The binder covers a patch of strands and neighbouring loops on a WxL domain-containing protein from Enterococcus. This surface includes a threonine-rich strand, a loop bearing several charged side chains, and the start of the target chain. No binder here has been made or tested, so all structures and binding effects are computed predictions.

Target sequence: MKKTILLSSTLLLTALLSAGVKEAEAETTEPFNTKATFNFGTEDPENTDPNDPVDKDKPVGPETGQKGLLTIDAVSDFNFKSAKITGGETKTTAEVPDGKTVGIQVTDKRGTGAGWNVQAKVDEFKDTKEATKILKGATIKVPAGTFKTTVNGDTTNPPKAANAEGTLIGKSATPILRAEKDQGKGSWVNDWADQVELTIPGGNLLGNYQATVTWTLINTPTGNN

Starting 63-residue minibinder: DEEIIIENLGPPPDDADYYTVRVRIRRPDDDGDLMVYIRDFRVPKDDDGEEFLRELEEWRNSR

A model of the two together, with the target as the first chain:
Amino acid sequence: MKKTILLSSTLLLTALLSAGVKEAEAETTEPFNTKATFNFGTEDPENTDPNDPVDKDKPVGPETGQKGLLTIDAVSDFNFKSAKITGGETKTTAEVPDGKTVGIQVTDKRGTGAGWNVQAKVDEFKDTKEATKILKGATIKVPAGTFKTTVNGDTTNPPKAANAEGTLIGKSATPILRAEKDQGKGSWVNDWADQVELTIPGGNLLGNYQATVTWTLINTPTGNN
Amino acid sequence: DEEIIIENLGPPPDDADYYTVRVRIRRPDDDGDLMVYIRDFRVPKDDDGEEFLRELEEWRNSR
């Protein structure tokens, strides 16, 4: 601990005995109050511009083109790294393209602070040549990730991951992100990095497989629809 | 100029063994625009903080 002692007791006492002079205090007049007024409105929901990427250096893509005051602006495809059959369980992660974020961007411009949630589901992985051949028991895990916004955003009220250890998505819509009341206003990215994971049980066949991930944005923290 | 803000959010309602620690990093990107990165960490109540600091540094450097 560094402390500098600037005055001794003797010096302080001497200063007090010599302190009889005081500068004149400023005089005040009676205060007068006026009003300032302002009103925030919203854009027309049918005539909104696309929201810019939060991270212009590493944008989330592809963009959805959604219009309105509450939108998923962009959400990533998952291109899982190839793997060889080993007779047991396989785990692989989605590639992160150069100059991109693997994640999702949500913008809430409603001005209500009502919150929102994002749900995801995935159908069966089907072989691209033989649609009845499926990747049995495959699951995708979306991590809790990192939230990103700009310094000009509401930086102290981020949304949150629905599950702190990540979310397994399957055939039923499952929450992955939640903005409680007064959270998640403005534009937010949830960045999953290279941690989106596909887990495949043993006993599956060789093939090139594809599934559809469906993303749904709901205008309340806990609602379903 | 990087700024790091660390906030203890307390234990979750159902678990008395951990605190949630929120870290916010304010950092310029390559174009000089300020960005804010936020991650929540689970920290055991009896831990001296070494593992948390190790995880934080790893996450910080991955950005």

The binder's third strand pairs with the target along F147 to V151. Each mutant is built on and compared with the template, meaning the best design so far. All mutations are in the binder.

## Mutant 1: R63K

Is R63K affinity-enhancing, affinity-reducing or neutral?

Result: Predicted to be neutral, so the template stays. At the binder's C-terminus, R63 forms a salt bridge with target D191. Lysine keeps the charge but only grazes target T146 and D191, while binder D31 and M35 gain contacts with target D57 and K148, respectively. The terminal bridge appears dispensable.

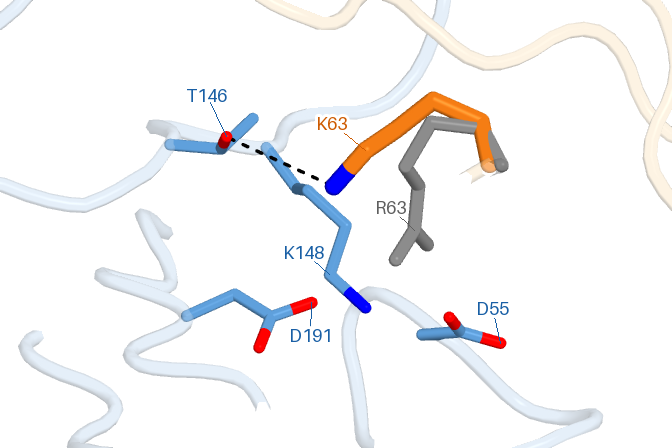
R63K near target T146, K148 and D191, with the old side chain gray, the new one orange and target residues blue. Here and below, any dashes link polar atoms that lie close in one sampled model; the text follows the consensus of the predictions, so the two can differ.

## Mutant 2: D31R

Does D31R damage binding to the target?

Result: It doesn't; predicted binding improves. Binder loop residue D31 places a negative charge close to target D57. Arginine instead lies against target K56 and D57, although binder D30 loses its backbone hydrogen bond to D57. Replacing repulsion with a complementary charge probably outweighs that loss. D31R joins the template.

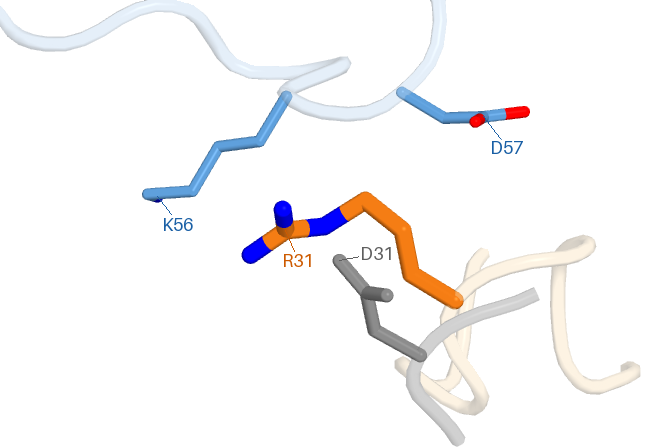
D31R beside target K56 and D57.

## Mutant 3: I38V

In which direction does I38V shift affinity?

Result: Downward; predicted affinity drops, and I38 stays. On the third strand, isoleucine makes a backbone hydrogen bond with target F147 and rests against target P158 and W188. Valine, one carbon smaller, keeps the bond but reaches neither ring, suggesting that this hydrophobic packing matters.

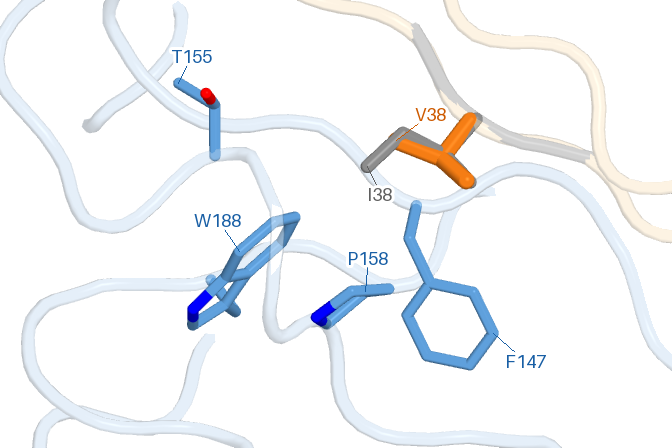
I38V among target F147, P158 and W188.

## Mutant 4: V36N/I38W

Which binds more strongly, V36N/I38W or the template?

Result: The template, by a large predicted margin, so it is kept. Its third-strand residues V36 and I38 pair with the backbone of target T149 and F147, and between them touch target T155, P158 and W188. The mutant cannot be placed reliably on the target. Asparagine may be too polar and tryptophan too bulky, but their effects cannot be separated.

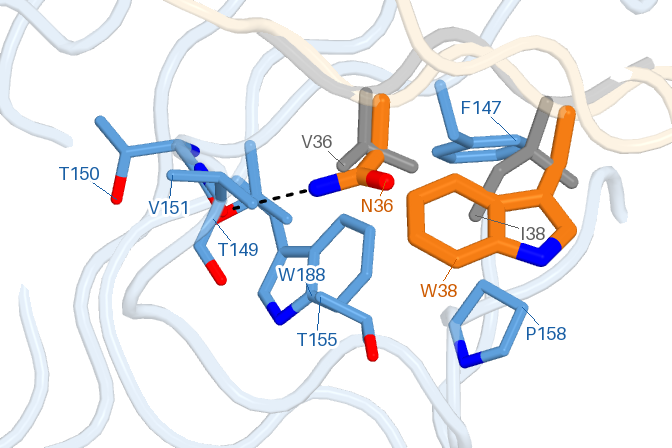
V36N/I38W with target F147, T149, T155, P158 and W188.

## Mutant 5: E3S/V36T

What is E3S/V36T likely to do to binding?

Result: It is predicted to diminish binding greatly, and is set aside. Binder E3, on the first strand, has no lasting target contact, whereas V36 bonds to the backbone of target T149 and touches T155. No dependable bound arrangement emerges for the mutant. A polar group at position 36 is a plausible cause, as with V36N, but neither mutation is tried alone.

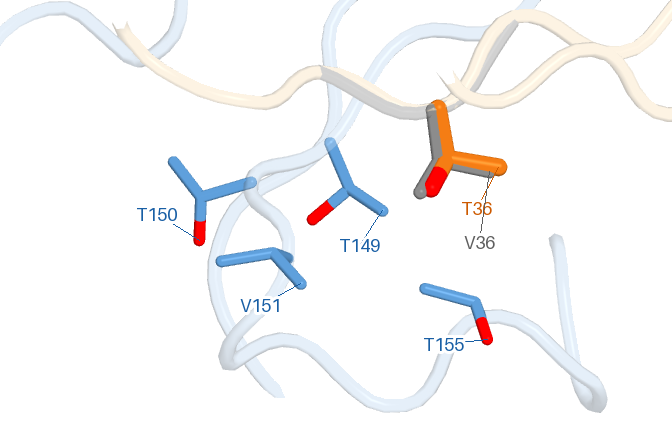
V36T near target T149, V151 and T155.

## Mutant 6: R42K/R63N

Does R42K/R63N class as affinity-enhancing, affinity-reducing or neutral?

Result: Neutral in the prediction, leaving the template unchanged. On the third strand, lysine preserves the salt bridge that R42 makes with target E165, though not the additional packing. Terminal N63 gives up the bridge to target D191 and only brushes T146. A positive charge may be enough at position 42.

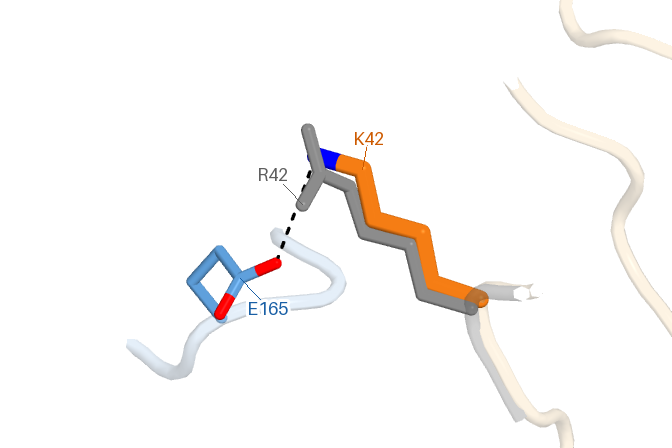
R42K beside target E165.

## Mutant 7: D29N

Does D29N harm binding?

Result: It doesn't; modelled binding improves. On the second strand, D29 sits near two like charges, target D55 and D57. Asparagine is similar in size but uncharged, and it hydrogen-bonds to D55 while resting against D57. Both the reduced repulsion and the new bond probably help. D29N is carried forward.

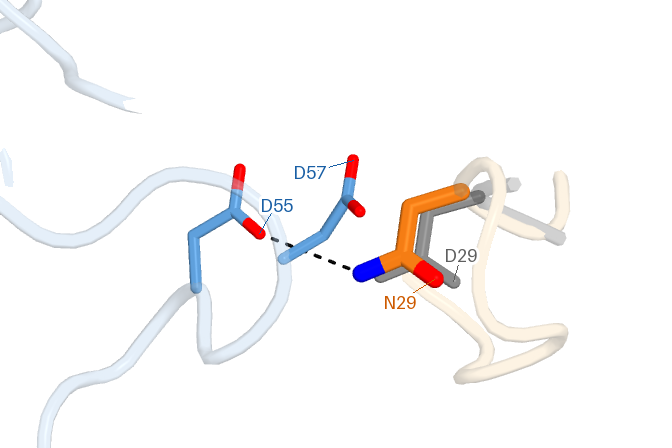
D29N with target D55 and D57.

## Mutant 8: L56K/R63I

Which way does L56K/R63I move affinity?

Result: Upward; affinity is expected to rise. Binder position 56, in the helix, makes no persistent target contact as leucine or lysine. In this template R63 has none either, and isoleucine only skims target T146. These contacts do not explain the gain, and neither mutation can be credited alone. Both enter the template.

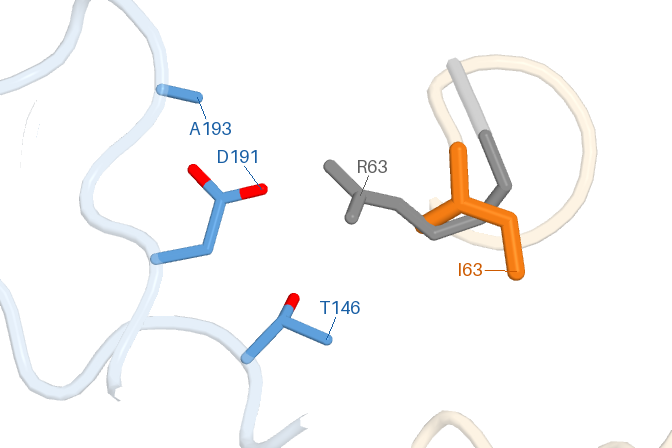
R63I near target T146, D191 and A193.

## Mutant 9: I4V

Which is the stronger binder, I4V or the template?

Result: Neither; they are predicted to be equivalent, and I4 stays. This first-strand position has no stable target contact before or after. Both side chains are branched, hydrophobic and suited to strands, which may explain the tolerance.

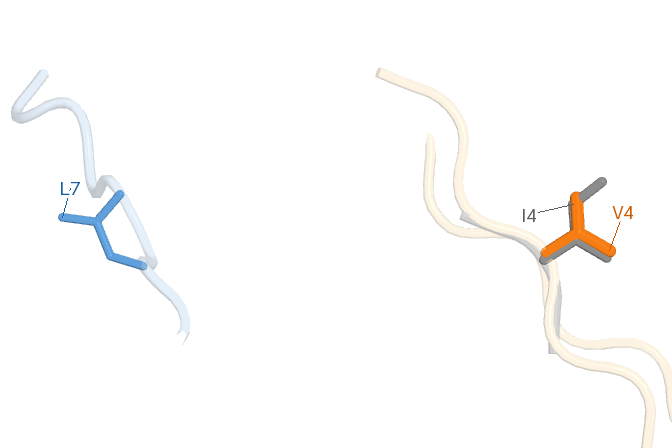
I4V shown with target L7.

## Mutant 10: E7H/N8Y

What is the likely effect of E7H/N8Y on binding?

Result: Predicted binding diminishes, so the template stands. On the binder's first strand, E7 lightly touches target K3, while N8 lies against K3 and shares a backbone hydrogen bond with it. Neither replacement holds a target contact. The cost could come from those losses, the removed negative charge or the bulk of tyrosine; this pair cannot distinguish them.

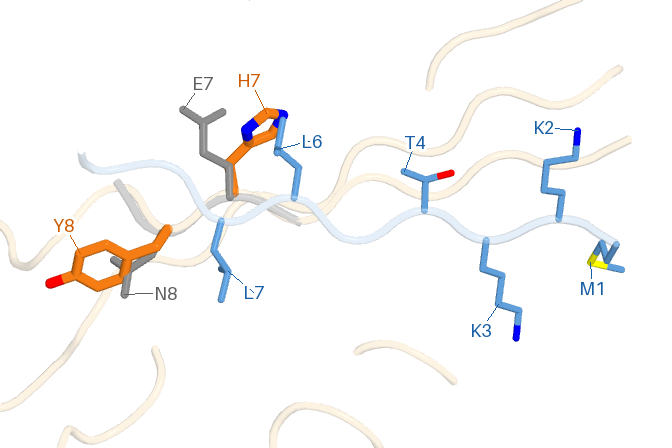
E7H/N8Y near target K2, K3 and T4.

## Mutant 11: M35L

Does M35L enhance affinity, reduce it or leave it alone?

Result: Computed affinity is about the same, and M35 is retained. This third-strand methionine leans on target V54 and D55. Leucine keeps both contacts and adds target T150, so either hydrophobic side chain seems to fill the space adequately.

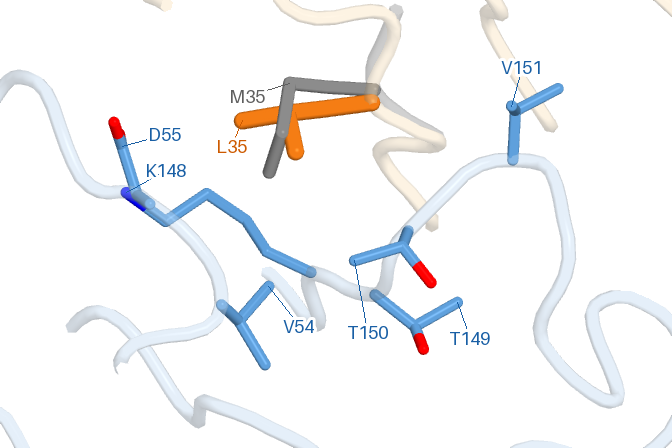
M35L among target V54, D55 and T150.

## Mutant 12: E3W/I5K

Does E3W/I5K damage binding?

Result: It does; predicted binding suffers, and the pair is dropped. Neither first-strand position engages the target steadily, before or after. Elsewhere, binder L34 loses its backbone hydrogen bond with target V151, while binder V36 gains contact with V151. The mutations may disturb strand pairing indirectly, though neither can be singled out.

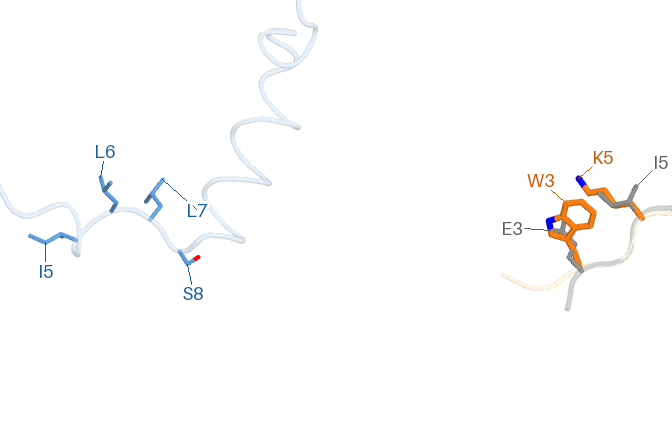
E3W/I5K shown with target I5, L6, L7 and S8.

## Mutant 13: R24Q

In which direction does R24Q move affinity?

Result: Neither; predicted affinity is about unchanged, and R24 stays. This second-strand arginine only grazes target T155 and T156, whereas glutamine hydrogen-bonds to the T155 backbone. Binder R26 trades its contact with target V151 for a hydrogen bond to T155, and binder V36 gains packing against target T149 and V151. The rearrangement apparently brings no net benefit.

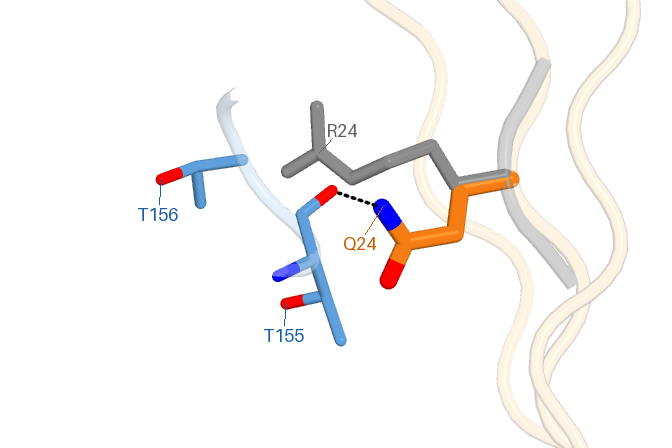
R24Q beside target T155 and T156.

## Mutant 14: Y37E

Which holds the target more tightly, Y37E or the template?

Result: The template is predicted to, and it remains. On the third strand, Y37 lies across target T146 and K148. Glutamate touches the same pair, so the contacts alone do not explain the drop. A broad aromatic ring probably covers them better than a carboxylate, despite the lysine's positive charge.

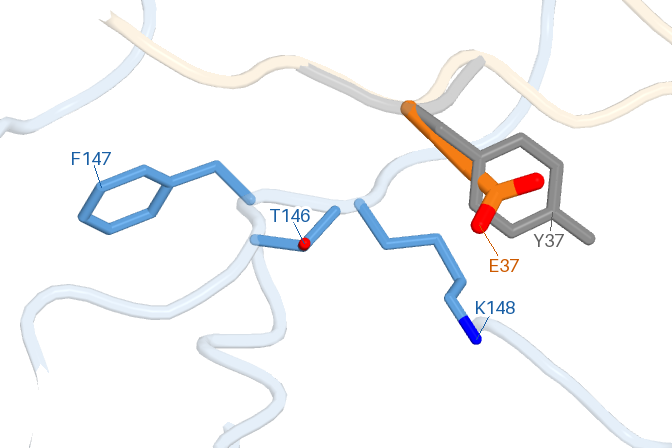
Y37E with target T146, F147 and K148.

## Mutant 15: F52R

What is F52R likely to do to binding?

Result: It is expected to weaken binding, so F52 stays. Neither residue at this helix position makes a lasting target contact, leaving no direct explanation at the interface. Replacing a hydrophobic ring with a charge may unsettle the binder's own fold.

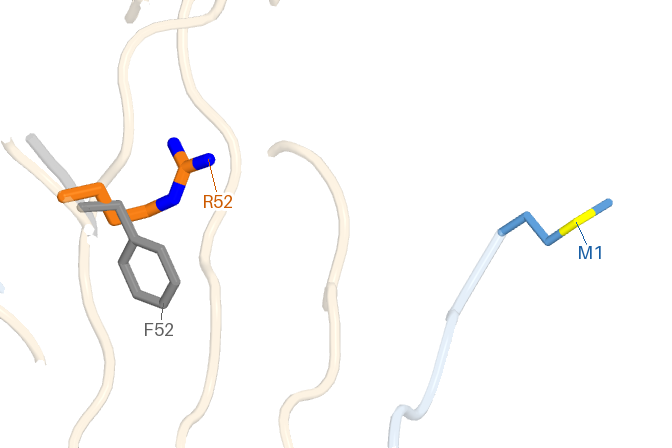
F52R shown with target M1.

## Mutant 16: N8E

Is N8E affinity-enhancing, affinity-reducing or neutral?

Result: Neutral as modelled, and N8 is kept. Glutamate at this first-strand position loses both the backbone hydrogen bond and the packing with target K3. Those contacts therefore seem expendable, and their loss alone probably does not account for the outcome of E7H/N8Y.

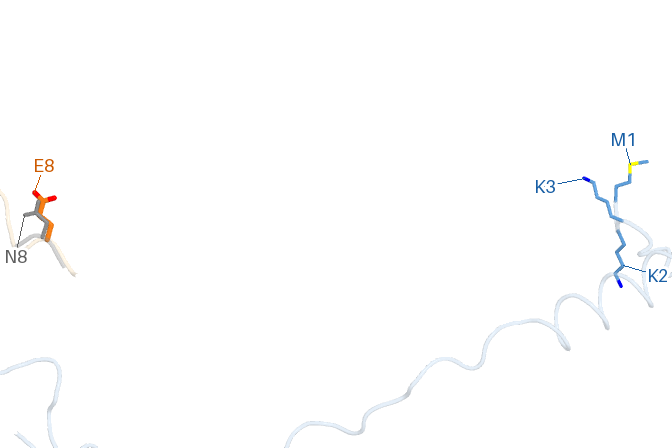
N8E near target M1, K2 and K3.

## The best design

The best design in the series carries D29N/D31R/L56K/R63I. Its interface is modelled with confidence, and its predicted binding is far better than that of the start.

Final sequence: DEEIIIENLGPPPDDADYYTVRVRIRRPNDRGDLMVYIRDFRVPKDDDGEEFLREKEEWRNSI

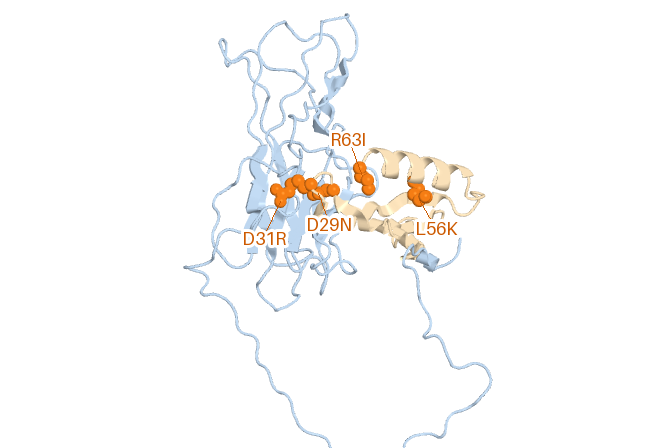
The final complex, with the target pale blue, the binder pale orange and side chains that differ from the start as orange spheres.

## What this target wants

The predictions favor a binder strand whose L34, V36 and I38 pair with the backbone of target V151, T149 and F147. Along it, they prefer isoleucine at 38 to reach target P158 and W188, tyrosine at 37 over target T146 and K148, and probably a nonpolar residue at 36. Binder position 35 accepts methionine or leucine, and 42 appears to accept arginine or lysine opposite target E165.

Facing target D55 and D57, they favor a neutral hydrogen-bonding side chain at binder position 29 and a positive one at 31. K56 with I63 is favored as a pair for unclear reasons, while contacts with target K3 and D191 look optional.

They disfavor aspartate at binder positions 29 and 31, a smaller side chain at 38, glutamate at 37 and arginine in place of F52. The pairs E7H/N8Y and E3W/I5K also lower predicted binding, and the largest losses come from the two pairs that include a polar residue at 36.